# Design review: a minibinder against a bacterial DUF192 protein

The binder covered two surfaces of its target, a bacterial DUF192 domain-containing protein. One was the leucine-rich N-terminal helix, which lay against the binder's helices. The other was a patch of aromatic residues, prolines and charged loops on the folded domain, which met the N-terminal loop and first two helices of the 79-residue binder.

Target sequence: MTRLRFLVAALGILLGGCTTLHAEPTYQHGTVTLPSGTAISVEIADTPAKRTLGLGKRDGLRSGWGMLFVFKNTGRHPFWMKDMRFTIDILWLRNRRIVHISRNVPPPASGEKPVTLDPPVSANLVLELAAGQAEALGLETGQSLRYQF

Starting binder sequence: GAPIGDMSAPQFSELLRELLQDVSPGDAAEIRRVMIDALEKYIRNSDDEALVAFMKEFLDAVKTGSDEEILDARALIMQ

All structures and binding changes were computed rather than measured, with each outcome reflecting how a structure prediction model scored that variant's interface. Every design was made from the current lead and compared with it.

## 1. E18K+V62I

E18K+V62I lowered predicted affinity, so the starting design remained the lead. Binder Glu18 had formed a salt bridge with target Lys82 and rested against Lys113 and Pro114; lysine lost the bridge and only grazed the other two. Binder Ile62 met target Leu4 more fully than valine had. A positive charge near two lysines may have been unfavorable, although the mutations were not tested separately.

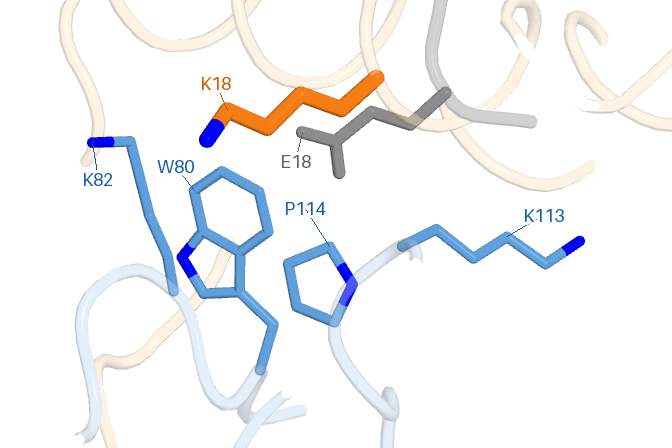
E18K near target Trp80, Lys82, Lys113 and Pro114, with the old side chain gray, the new one orange and target residues blue. Throughout, dashed lines are the polar contacts of just the one model drawn; the text follows the consensus of the predictions, so the two can differ.

## 2. I70V

I70V left the modelled interaction about the same and was not kept. In the binder's fourth helix, both isoleucine and valine only brushed target Leu4, so the missing methyl group probably contributed little to the interface.

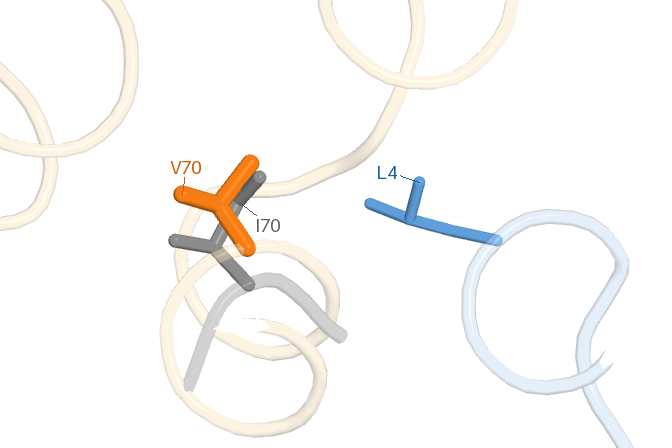
I70V beside target Leu4.

## 3. P3V

The calculation strongly disfavored P3V, and it was dropped. Pro3, in the binder's N-terminal loop, had nestled against target Arg51, Phe69, Phe71 and Phe79. The valine variant could not be placed reliably, leaving no new contacts to interpret. Proline's ring plausibly both fitted this aromatic cluster and held the loop in shape.

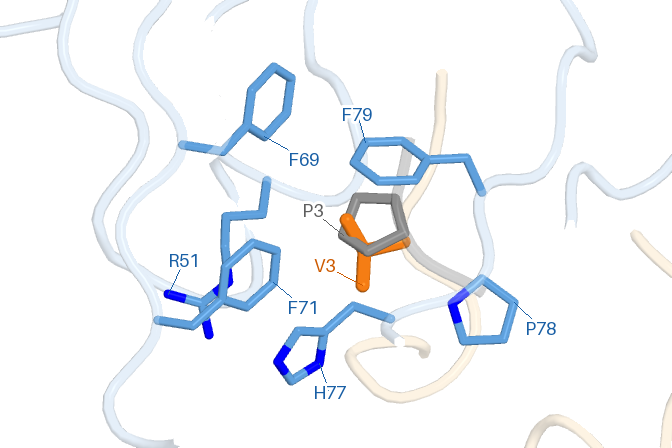
P3V among target Arg51, Phe69, Phe71 and Phe79.

## 4. N45H+D72W

N45H+D72W was inferior by the score and was set aside. Binder Asn45 had hydrogen-bonded to the backbone of target His77; histidine bonded to that of Arg76 instead, while still touching Pro78. Binder Trp72 lay against target Arg5 but could not replace the aspartate's salt bridge. Either change could have caused the decline.

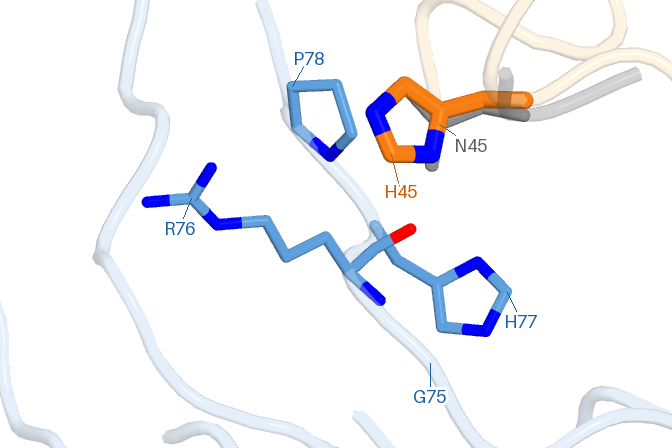
N45H beside target Gly75, Arg76, His77 and Pro78.

## 5. E18S

With E18S, predicted affinity was much higher, and this design became the lead. The serine, in the binder's first helix, gave up the salt bridge to target Lys82 and only skimmed Trp80, Lys113 and Pro114. Elsewhere, binder Lys41 gained contact with target Pro78. The contacts alone did not explain so large a gain. Perhaps a long, charged side chain was crowded here, or cost more to desolvate than its salt bridge repaid.

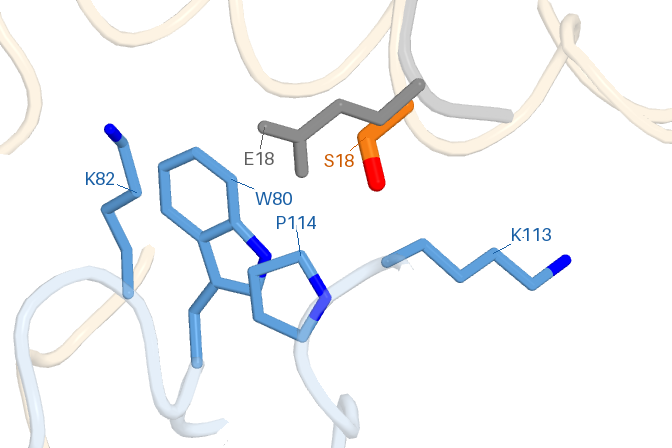
E18S near target Trp80, Lys82, Lys113 and Pro114.

## 6. A2M

A2M strengthened the modelled interaction and joined E18S in the lead. Like alanine, binder Met2 touched target Thr52 and shared a backbone hydrogen bond with Trp80. Binder Glu14 and Ser18 now also settled against that tryptophan, while binder Asp6 lost a hydrogen bond to target Thr52. The benefit may have come from closer seating around the tryptophan.

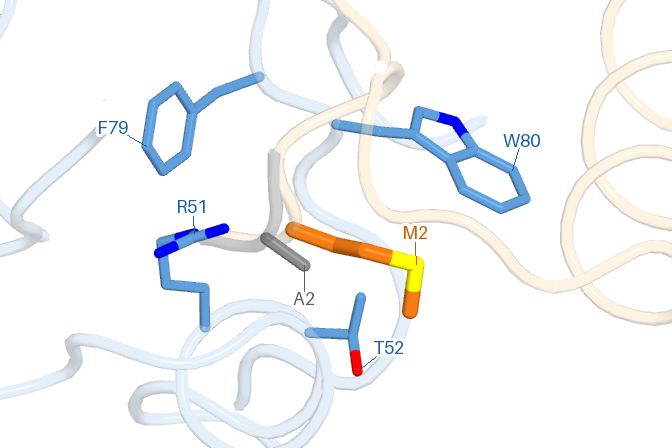
A2M with target Arg51, Thr52, Phe79 and Trp80.

## 7. M7L+M55F

M7L+M55F scored level with the current lead, which stayed in place. Binder Leu7 preserved methionine's contact with target Trp80, and binder Phe55 made fuller contact with target Leu11. Both swaps kept hydrophobic side chains against hydrophobic partners, which may be why the pair was tolerated.

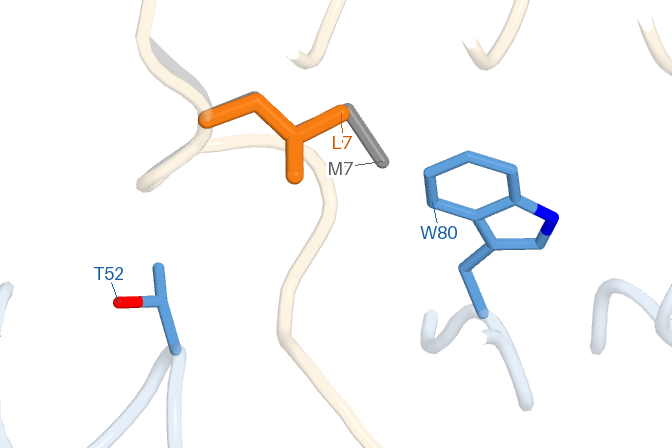
M7L beside target Thr52 and Trp80.

## 8. L76D

L76D made no appreciable difference to predicted affinity and was not retained. Binder Leu76 had leaned on target Arg5 and Val8. Aspartate formed a salt bridge with that arginine, but binder Asp72 lost its own, so one ion pair apparently just replaced another.

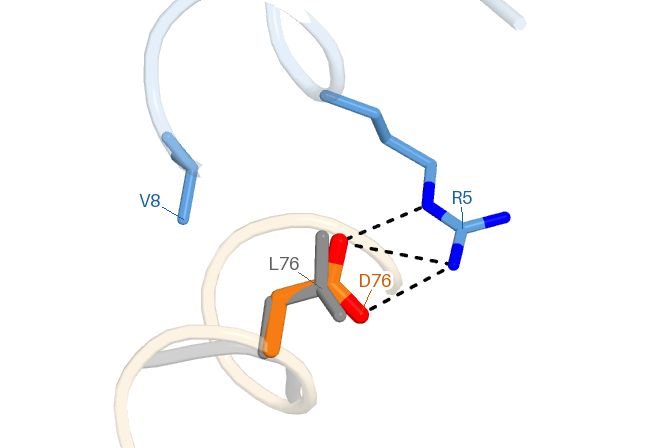
L76D next to target Arg5 and Val8.

## 9. S13T

The calculation was indifferent to S13T, and the lead kept its serine. Binder Thr13 touched target Leu11 more lightly than serine had, while binder Met55 gained contact with the same leucine. These small shifts may have offset each other.

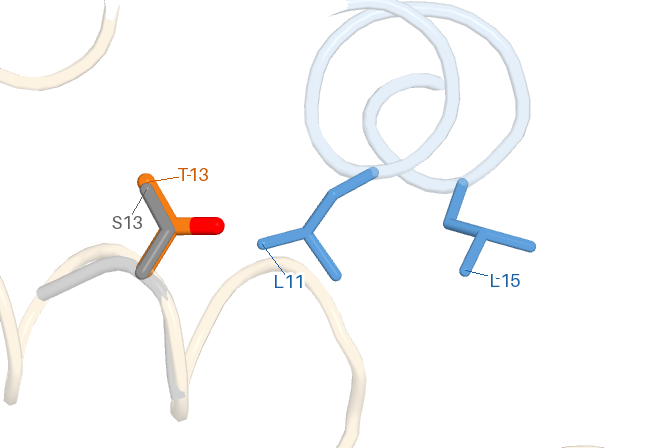
S13T near target Leu11 and Leu15.

## 10. M7H

M7H made the modelled interaction much weaker and was rejected. Binder His7 still lay against target Trp80, as methionine had, although binder Glu14 lost contact with that ring. This modest change did not account for the size of the drop. Since leucine had been tolerated, the site probably suited a pliable, nonpolar side chain better than a polar ring.

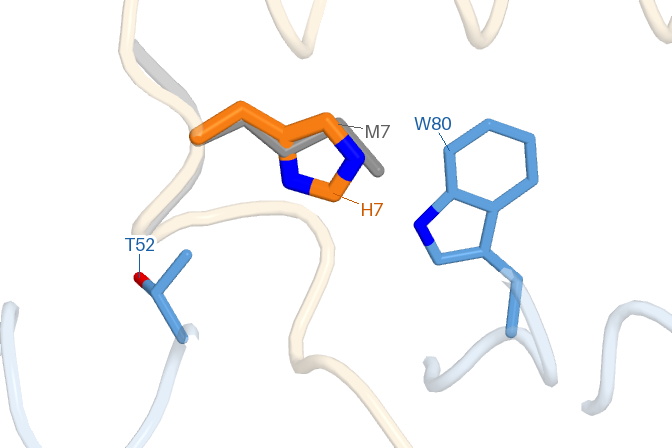
M7H beside target Thr52 and Trp80.

## 11. S13Q+F58L

Predicted affinity held steady with S13Q+F58L, and neither mutation was carried forward. Binder Gln13 maintained the contact with target Leu11. Binder Phe58 had spanned target Leu4, Val8 and Leu11, whereas leucine reached only Leu7. Binder Phe12 and Met55 gained contact with target Leu11, possibly compensating.

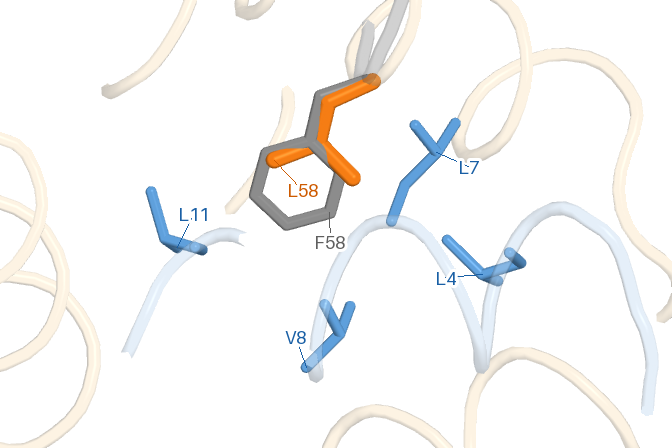
F58L facing target Leu4, Leu7, Val8 and Leu11.

## 12. L15Y+R44N

L15Y+R44N was superior by the score, and both mutations entered the lead. Binder Tyr15 kept leucine's contact with target Trp80 and added a hydrogen bond to Thr116. Binder Arg44 had only grazed target Asn73, and its replacement had no consistent partner, though neighboring binder Asn45 gained a backbone hydrogen bond to that target residue. Tyrosine, offering both a ring and a hydroxyl, seemed the likelier contributor, but no design separated the two.

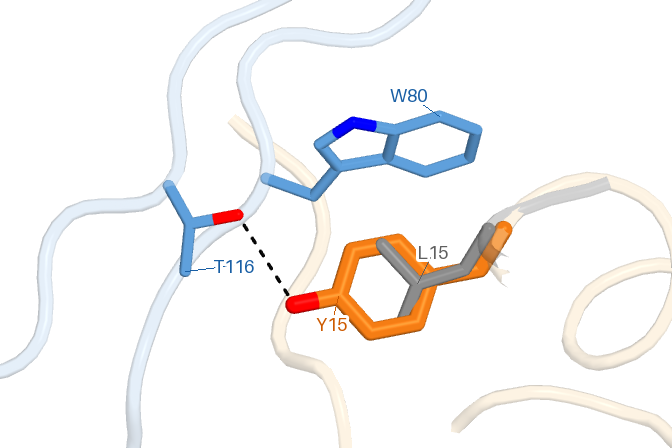
L15Y with target Trp80 and Thr116.

## 13. M7L+F54L

M7L+F54L was neither favored nor disfavored, so the current lead stood. Binder Leu7 again took over methionine's contact with target Trp80. Binder Phe54 had covered target Leu7, Ala10 and Leu11, while leucine made only glancing contact with that helix. Either this packing mattered little, or new contacts from binder Met2 and Ile4 to target Trp80 balanced its loss.

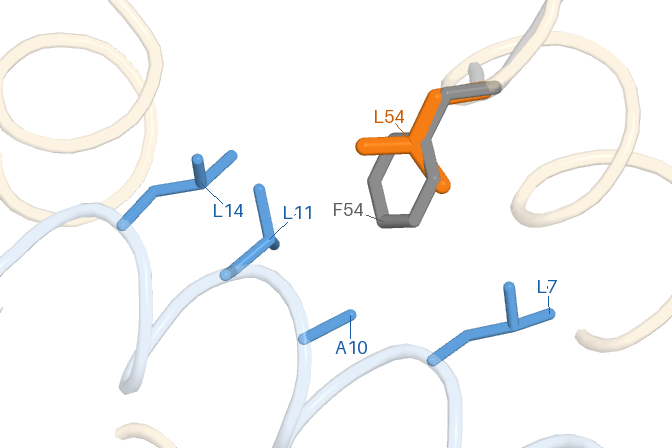
F54L facing target Leu7, Ala10, Leu11 and Leu14.

## 14. E57L

E57L produced a comparable score and was not adopted. Binder Glu57 had held target Arg3 through a salt bridge and a backbone hydrogen bond. Leucine rested on target Leu7 instead, and binder Thr64 picked up a hydrogen bond to the arginine, in what appeared to be an even trade.

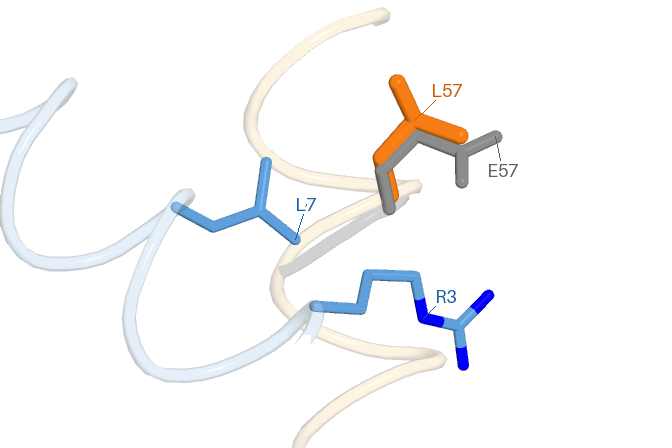
E57L near target Arg3 and Leu7.

## 15. S18A

After S18A, the modelled interaction was essentially unchanged, and serine stayed. Both side chains sat against target Trp80, and binder Glu14 regained a salt bridge with target Lys82. The tie suggested that serine's value lay in its small size or lack of charge, with the hydroxyl dispensable.

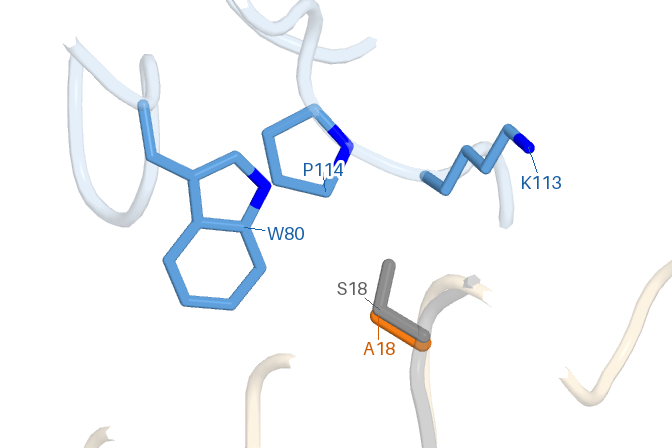
S18A beside target Trp80, Lys113 and Pro114.

## 16. D72E

D72E had little effect on predicted affinity and was left out. The longer binder side chain lost the salt bridge to target Arg5 and scarcely contacted it, while binder Glu14 paired with target Lys82. The original bridge therefore appeared either minor or easily compensated.

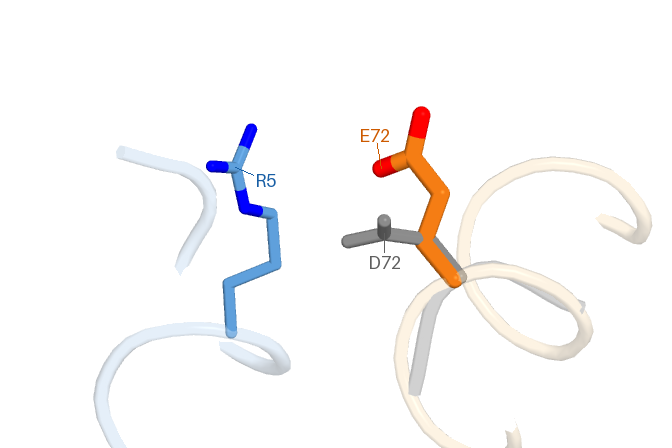
D72E next to target Arg5.

## 17. G1W+S18W

G1W+S18W was far inferior by the score and was discarded. Binder Gly1 had made a backbone hydrogen bond to target Glu128. Tryptophan lost it and pushed in among target Phe69, Phe79, Met84, Ile90, Trp92, Val126 and Glu128, while binder Pro3 lost both of those phenylalanines. Binder Trp18 extended beyond target Trp80 to Lys113 and Pro114. Displacement of the proline, crowding at binder position 18, or both may have outweighed the added packing.

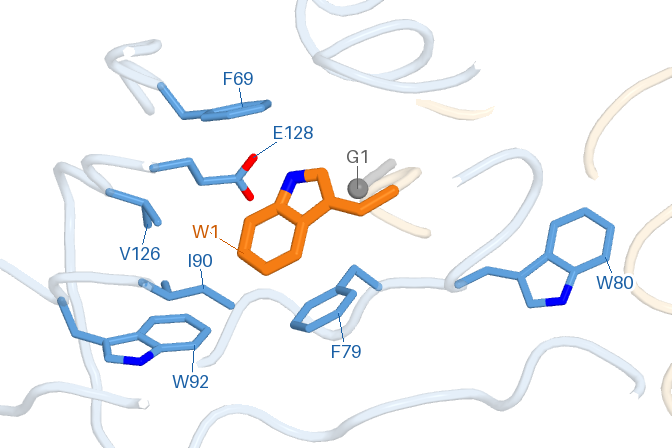
G1W among target Phe69, Phe79, Trp80, Ile90, Trp92, Val126 and Glu128.

## The final lead and what the target wants

Design 12 was the best overall. It carried A2M+L15Y+E18S+R44N, with a confidently modelled interface and much higher predicted affinity than the start.

Final binder sequence: GMPIGDMSAPQFSEYLRSLLQDVSPGDAAEIRRVMIDALEKYINNSDDEALVAFMKEFLDAVKTGSDEEILDARALIMQ

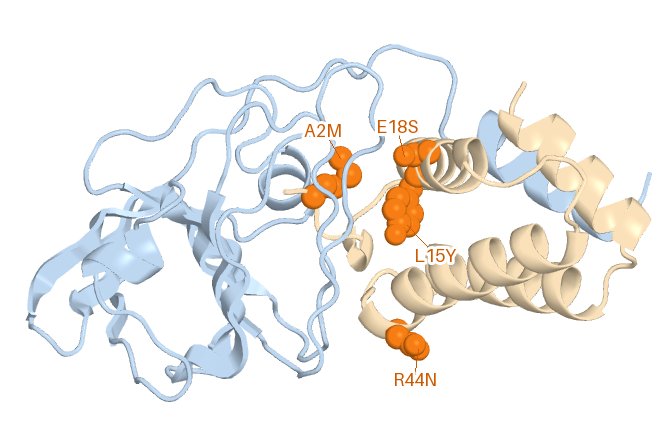
The final complex, with the target pale blue, the binder pale orange and the side chains that differ from the start as orange spheres.

The predictions favored a close fit between the binder's N-terminal loop and the target's aromatic patch. That meant proline at binder position 3 against target Phe69, Phe71 and Phe79, methionine over alanine at position 2, and a nonpolar methionine or leucine at position 7 against target Trp80. Backbone hydrogen bonds from binder Gly1, Met2 and Ile4 accompanied this fit.

In the binder's first helix, the calculation preferred a small, neutral serine or alanine at position 18. It also favored Tyr15, reaching target Trp80 and Thr116, in combination with binder Asn44. Mutations facing the target's N-terminal helix were mostly tolerated, but none produced a better lead.

The clearest things to avoid were valine at binder position 3, histidine at 7 and glutamate at 18. Lysine at 18, tryptophan at 1 or 18, and N45H+D72W were also suspect, though tested only in pairs. Extra bulk and salt bridges did not reliably raise predicted affinity; the predictions favored preserving the proline's seat and fitting suitably sized, uncharged side chains around target Trp80.